Nanobody mutations against a peptidase M15A C-terminal domain-containing protein

The target is a peptidase M15A C-terminal domain-containing protein, with this sequence: MTQSQTALKNNIYNEPNAEQIENLRQLCQTILQPIREDFQLPIKITSGFRSPELCEILGSKSTSQHCANECAAADFEIPGVDNKKVFRHIIENLPFDQIILEYYDESDINSGWIHVSWSPNPREQALTKDKEGYKTW
The starting nanobody, numbered sequentially along the chain, is: QVQLQESGGGLVQPGGSLRLSCAASGFTFEAYSMRWYRQAPGEEREFVAFIKRNSDRANYADSVKGRFTISRDNGKNTLYLQMNSLKPEDTAVYFCVASDKSPTFSWGQGTQVTVSS

Computed backbone of the complex, before any changes:
Amino acid sequence: MTQSQTALKNNIYNEPNAEQIENLRQLCQTILQPIREDFQLPIKITSGFRSPELCEILGSKSTSQHCANECAAADFEIPGVDNKKVFRHIIENLPFDQIILEYYDESDINSGWIHVSWSPNPREQALTKDKEGYKTW
Amino acid sequence: QVQLQESGGGLVQPGGSLRLSCAASGFTFEAYSMRWYRQAPGEEREFVAFIKRNSDRANYADSVKGRFTISRDNGKNTLYLQMNSLKPEDTAVYFCVASDKSPTFSWGQGTQVTVSS
């Protein structure tokens, strides 16, 4: 029984290789764990690693950093915490590569989610995204 | 206007150490994330190290991890790079780089580091 069994069962391959695992570990240690420690609350991860094959099938450019090639990304929220406050905290305190506050509604502090990425050479790029597209924060 | 001046470069034998400094002026130093880049002759500029604004949180290129330490002294407006266990492949011009929330990087003039037996 080989890893091809996993590929056959899912019709797609969605397992990270060793480099991708290390990039995801760096994201967790450098970005996500400090957030958890600073807020002292569970983080709900809504999107993490996706294999190159899965990204190709979905046809979505939004998953490229989630493929964990040279970087790593996660979509998350902290239930009960204003997503905008978490977003600002990361910008001010953590060595993020890209951060996006996605589909946040000012009238609902639990709306939307945060996309954050890690890279060895962080861009510190902060954006918002809604139905009209991306805007610089 | 952002001004960055590197110093501390020189000639050193393999296995040796150097400490680079970058004196900063013309901006609120603590509000800027800082970086070191390097460029060997005929090569593209290469990322070396990053340190977060108002923090000691840092990232390193794999090629220097465990050997180099980036630090900052906000009281002296100075960025540092402690380079240990130097190798010939570390030979390059080293640049101090500053960034804030803007996408624009500000670069120093560079200081030469030569590692030769």
All structures and effects described here are computed by models, and none has been tested at the bench.

Due to Ala31Asp and Arg53Lys, made together on the starting design, the interaction is predicted to be undermined. Residue 31 is in CDR1 of the nanobody and residue 53 is in CDR2. The first mutation adds a negative charge where there was a small methyl group; the second keeps a positive charge but changes the group that carries it. Neither the starting design nor this mutant is placed on the target with enough confidence to read contacts, so the structures don't explain the drop or say which mutation is responsible. The starting design stays the incumbent.

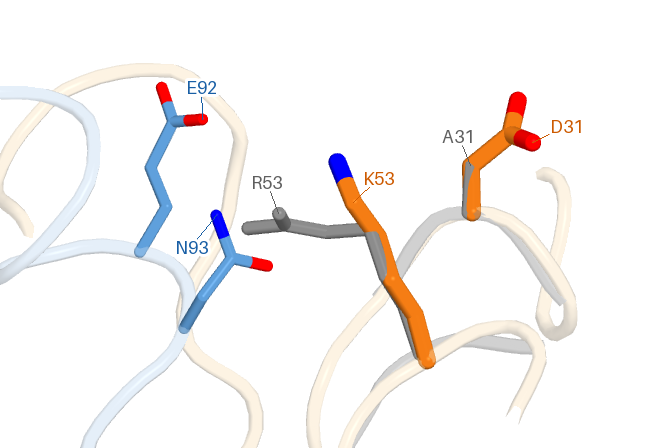
Ala31Asp and Arg53Lys near the target's Glu92 and Asn93, with the old side chains in gray, the new ones in orange and the target's residues in blue. Only one of the repeated predictions is pictured each time, with dashes for its possible hydrogen bonds; a bond that most other predictions lack is treated as absent in the text.

Binding with Asn59Val is predicted to worsen. Residue 59 sits towards the end of CDR2. Asparagine has a polar amide that can form hydrogen bonds, while valine offers only a small greasy surface. Losing that polarity may be what costs the mutant, but with no reliable pose before or after, this is a guess from chemistry alone. The incumbent is unchanged.

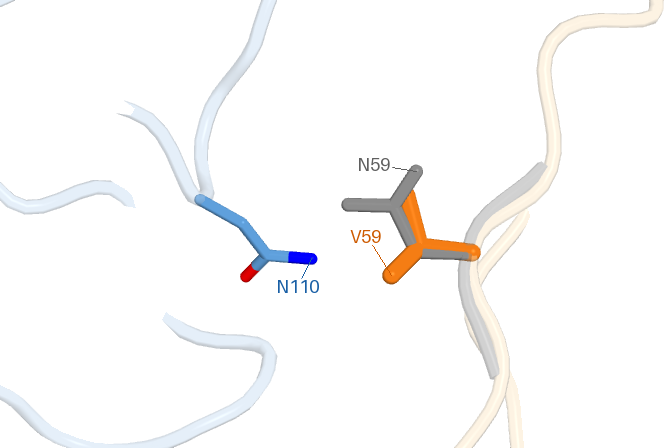
Asn59Val, with the target's Asn110 drawn alongside.

Following Arg35His and Phe50Gly, the complex with the target is predicted to be less stable. Arg35 is in CDR1 and Phe50 opens CDR2. One mutation swaps a long, positively charged side chain for a shorter ring that is often neutral; the other removes an aromatic side chain altogether. The pair gives up both charge and bulk, which plausibly hurts, but the model shows no dependable contacts and the two effects can't be separated. The incumbent stays.

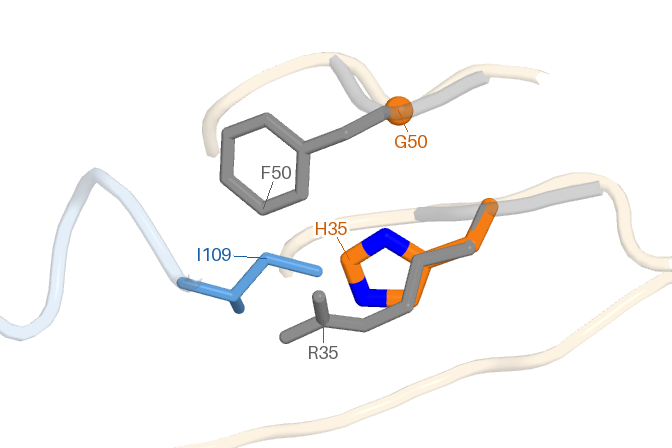
Arg35His and Phe50Gly, with the target's Ile109 drawn alongside.

Let's talk about Ser33Arg and Arg57Tyr. Together they are predicted to hurt binding to the target. Ser33, in CDR1, goes from small and neutral to long and positive, while Arg57, in CDR2, gives up its charge for an aromatic ring. Again the contacts are too uncertain to explain the result, and either mutation, or the combination, could be the cause. The incumbent is kept.

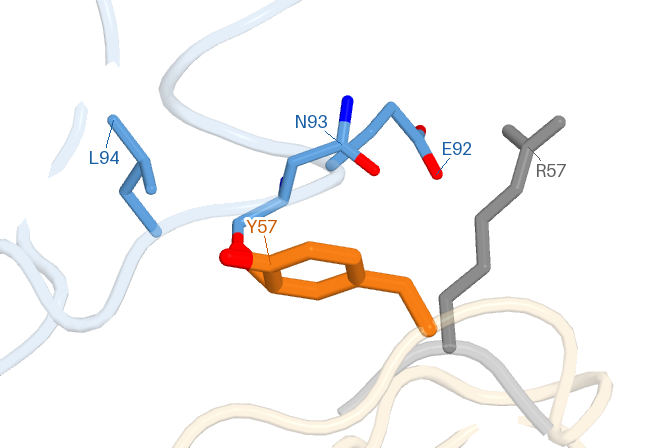
Arg57Tyr near the target's Glu92, Asn93 and Leu94.

Due to Asn59Asp, the interaction is predicted to be undermined. This is the CDR2 position already tried with valine. Aspartate is almost the same size as asparagine and still polar, but it carries a negative charge. That charge is the most obvious suspect, although no trustworthy pose exists to show what it meets on the target. The incumbent keeps Asn59.

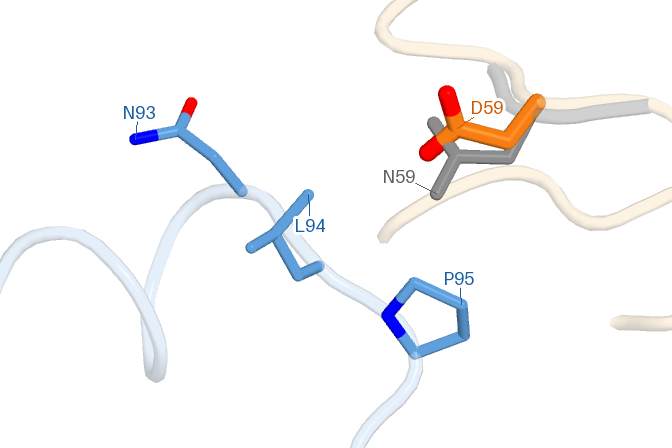
Asn59Asp near the target's Asn93, Leu94 and Pro95.

Binding with Lys52Phe is predicted to improve. In the incumbent, Lys52 in CDR2 has no contact that can be read with confidence. In the mutant, Phe52 rests against the target's Asn93, Leu94 and Pro95. A likely reason is that an aromatic ring suits the greasy surface of Leu94 and Pro95 better than a charged lysine does. The mutant becomes the incumbent, so Phe52 is carried forward.

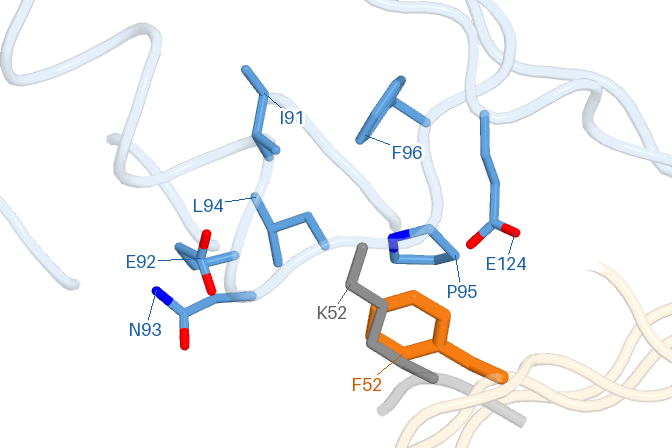
Lys52Phe among the target's Ile91, Glu92, Asn93, Leu94, Pro95, Phe96 and Glu124.

Following Phe50Leu, the complex with the target is predicted to be far less stable. Phe50 of the incumbent lies against two target prolines, Pro95 and Pro122. With leucine there, the model no longer settles on a clear pose, and those contacts can't be relied on. Leucine is still hydrophobic, so greasiness alone seems not to be enough; the larger, flat aromatic ring probably covers the prolines better. Phe50 stays, and so does the incumbent.

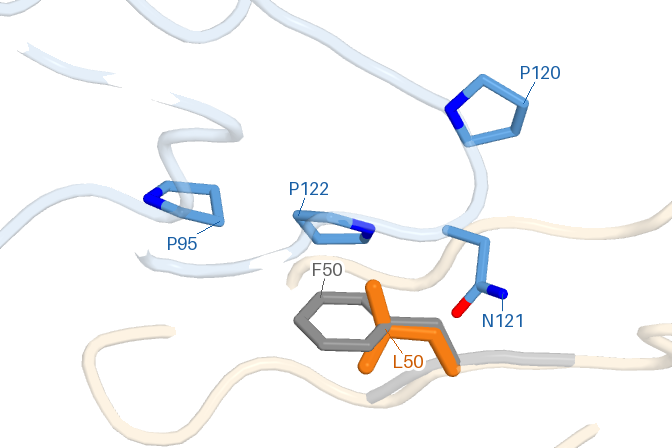
Phe50Leu near the target's Pro95, Pro120, Asn121 and Pro122.

Let's talk about Asn59Ser and Ser102Asn. Together they are predicted to help binding to the target, by a large margin. In the incumbent, Asn59 only touches the target's Pro120, and Ser102 in CDR3 has no steady contact. In the mutant, the Ser59 side chain still touches Pro120 and also hydrogen-bonds to its backbone. Asn102 pairs backbone to backbone with the target's Glu124, while its side chain hydrogen-bonds to the backbone of Ala126. The new hydrogen bonds, made by small polar side chains, are the likely source of the gain, but the two mutations were not tried apart, so neither can claim it alone. Both are carried into the new incumbent.

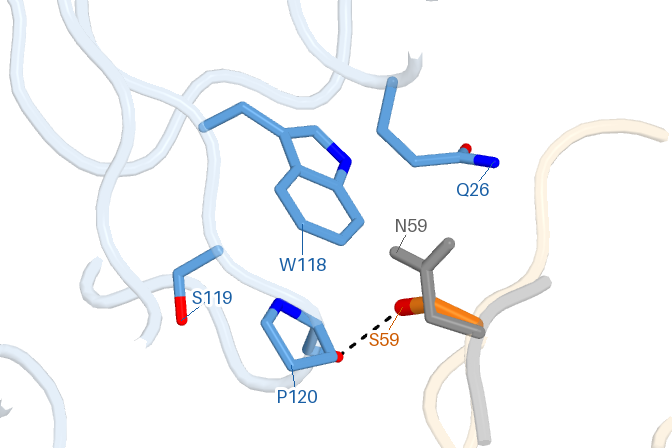
Asn59Ser near the target's Gln26, Trp118, Ser119 and Pro120.

Due to Arg35Ser and Phe50Leu, the interaction is predicted to be strongly undermined. Arg35 of the incumbent hydrogen-bonds to the target's Asn121 and to the backbone of Pro122, and forms a salt bridge with Glu124. Phe50 lies against Pro95, Pro122 and Glu124. None of this survives with confidence in the mutant. Serine has neither the charge nor the reach to replace arginine, but Phe50Leu was already predicted to be very damaging by itself, so the share due to Arg35Ser remains open. The incumbent stands.

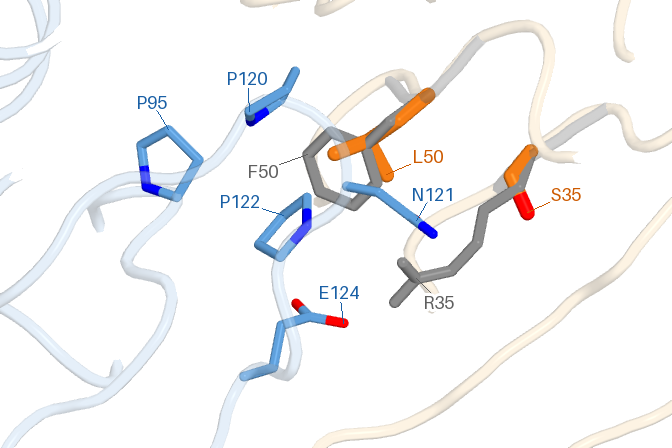
Arg35Ser and Phe50Leu near the target's Pro95, Pro120, Asn121, Pro122 and Glu124.

Binding with Phe52Leu is predicted to worsen sharply. Phe52 of the incumbent covers the target's Asn93, Leu94 and Pro95. Leu52 keeps Leu94 and Pro95 but loses Asn93, and the neighboring Arg57 of the nanobody also loses its contact with Pro95. The smaller, non-aromatic side chain probably covers too little of this patch. The incumbent keeps Phe52.

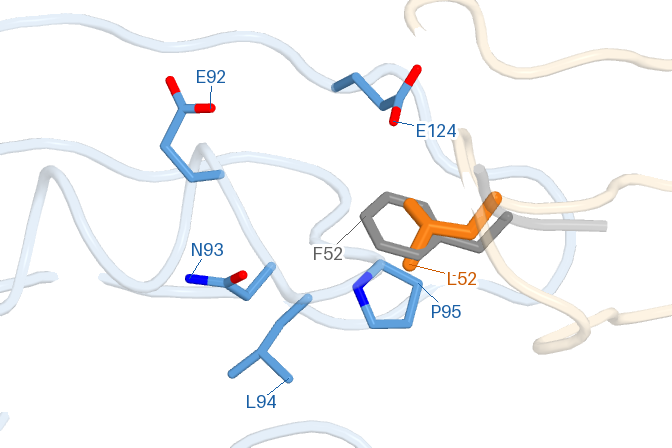
Phe52Leu near the target's Glu92, Asn93, Leu94, Pro95 and Glu124.

Following Arg53Lys, this time made alone, the complex with the target is predicted to be far less stable. In the incumbent, the Arg53 side chain hydrogen-bonds to the backbone of the target's Ile91 and forms a salt bridge with Glu124. The lysine mutant has no pose clear enough to show either. Since lysine is also positively charged, charge alone does not appear to be sufficient; arginine's broader head group, with more hydrogen-bonding capacity, is the likelier reason. Arg53 and the incumbent are retained.

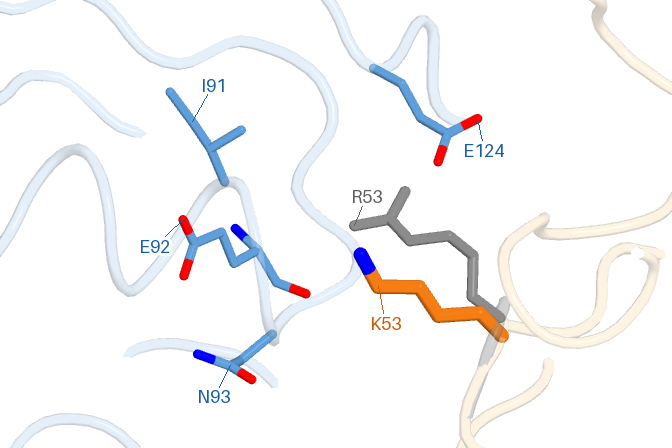
Arg53Lys near the target's Ile91, Glu92, Asn93 and Glu124.

Let's talk about Arg57Tyr on its own. It is predicted to help binding to the target. Arg57 of the incumbent touches only Pro95. Tyr57 keeps that contact, adds one with Thr30 and hydrogen-bonds to the target's Trp118. Tyrosine probably suits the spot because it combines an aromatic face with a polar hydroxyl. The same mutation was part of a losing pair earlier, alongside Ser33Arg and on a different background, so that loss need not be blamed on Tyr57. The mutant becomes the incumbent.

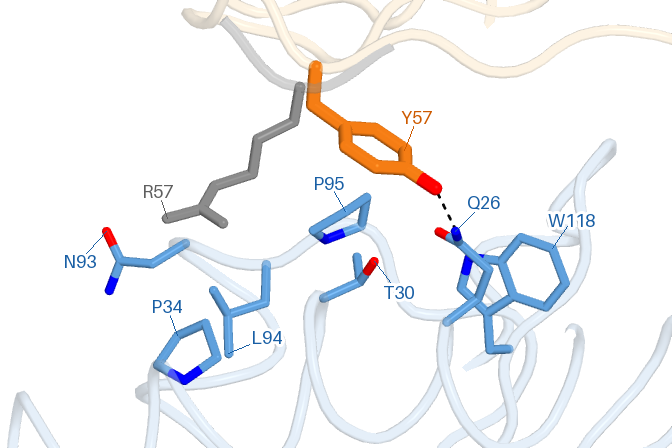
Arg57Tyr near the target's Gln26, Thr30, Pro34, Asn93, Leu94, Pro95 and Trp118.

Due to Phe52Gly and Tyr57Trp, the interaction is predicted to be strongly undermined. The incumbent's Phe52 covers Asn93, Leu94 and Pro95, and its Tyr57 touches Thr30 and Pro95 while hydrogen-bonding to Trp118. The mutant shows none of these contacts reliably. Glycine has no side chain to cover the patch, which probably matters a good deal, but the effect of tryptophan at 57 can't be judged from this pair. The incumbent remains.

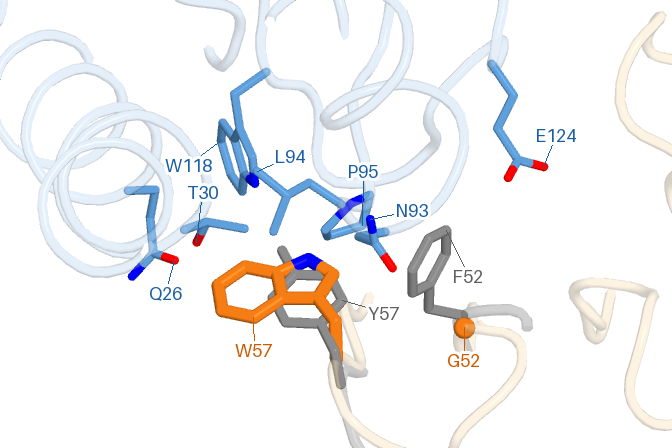
Phe52Gly and Tyr57Trp near the target's Gln26, Thr30, Asn93, Leu94, Pro95, Trp118 and Glu124.

Binding with Phe52Trp is predicted to hold, at about the same level. Trp52 keeps the contacts Phe52 makes with Asn93, Leu94 and Pro95 and adds Glu124. Elsewhere in the nanobody, Lys101 gains a contact with Ile91, while Phe50 loses its contact with Glu124. Another large aromatic ring appears to do the same job here. With no clear gain, the incumbent keeps Phe52.

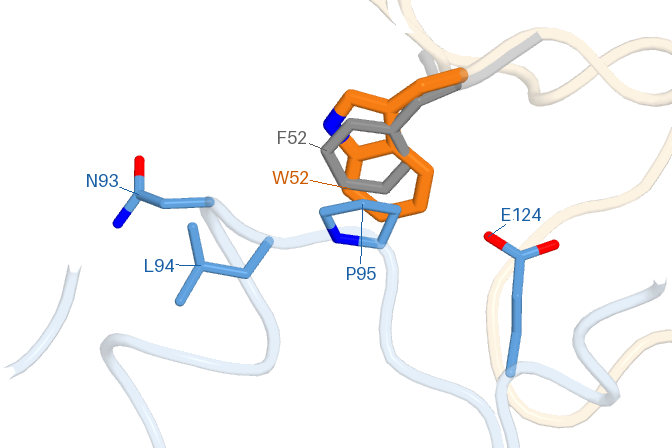
Phe52Trp near the target's Asn93, Leu94, Pro95 and Glu124.

Following Lys101Val and Pro103Ser, the complex with the target is predicted to be more stable. Both residues are in CDR3. In the incumbent, Lys101 forms a salt bridge with the target's Glu92, and Pro103 touches Arg123. In the mutant, Val101 instead rests against Ile91 and Phe96, Ser103 has no steady contact, and Phe50 loses its contact with Glu124. Hydrophobic valine matching two hydrophobic neighbors may outweigh the lost salt bridge, though the pair doesn't show what each mutation contributes. Both are carried forward in the new incumbent.

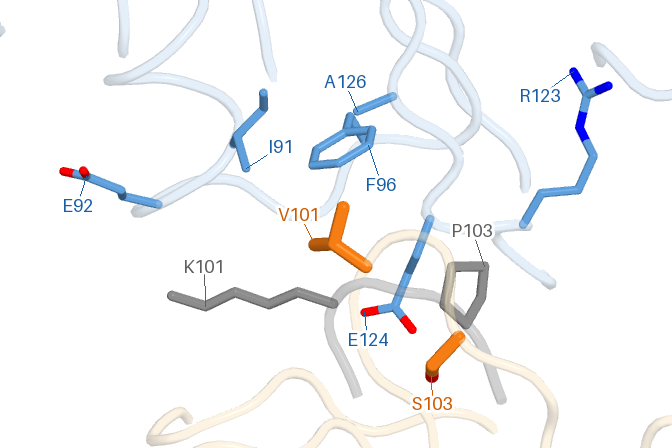
Lys101Val and Pro103Ser near the target's Ile91, Glu92, Phe96, Arg123, Glu124 and Ala126.

This last mutant is the best design overall, predicted to be far better than the starting nanobody and with a confidently modelled interface. It carries Lys52Phe, Arg57Tyr, Asn59Ser, Lys101Val, Ser102Asn and Pro103Ser: QVQLQESGGGLVQPGGSLRLSCAASGFTFEAYSMRWYRQAPGEEREFVAFIFRNSDYASYADSVKGRFTISRDNGKNTLYLQMNSLKPEDTAVYFCVASDVNSTFSWGQGTQVTVSS

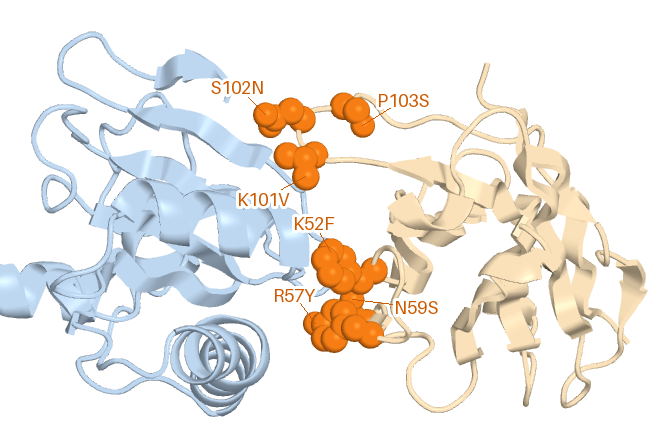
The whole final complex, with the target in pale blue, the nanobody in pale orange and the side chains that differ from the start as orange spheres.

What the predictions favor, then, is a binder that sets aromatic rings against the target's Asn93–Pro95 stretch and nearby prolines, with polar groups around them. Position 52 wants a large aromatic: phenylalanine and tryptophan score alike, while leucine falls well short. Position 50 wants phenylalanine, not leucine. Position 57 does well with tyrosine, which reaches Thr30, Pro95 and Trp118.

Arginine is favored at 53, where lysine fails even though it has the same charge. Arg35 makes hydrogen bonds and a salt bridge in the final model, so keeping it looks sensible, but it was only ever changed together with Phe50. Glu124 is a recurring partner: Arg35 and Arg53 form salt bridges with it, and Ser33 and Ser99 hydrogen-bond to it.

At 59, a small, neutral, polar serine is favored, while valine and aspartate were both predicted to hurt in the starting design. Asn102 adds hydrogen bonds to Glu124 and Ala126. Since Ser59 and Asn102 arrived together, their separate worth is unknown, as it is for Val101, which meets Ile91 and Phe96, and Ser103, which makes no steady contact.

The things to avoid are trimming the aromatics at 50 and 52, replacing Arg53 with lysine, and adding negative charge near the target's acidic residues. On that last point, the nanobody's own Asp62 already sits close to the target's Glu19, an untested spot where a neutral or positive side chain might be worth trying.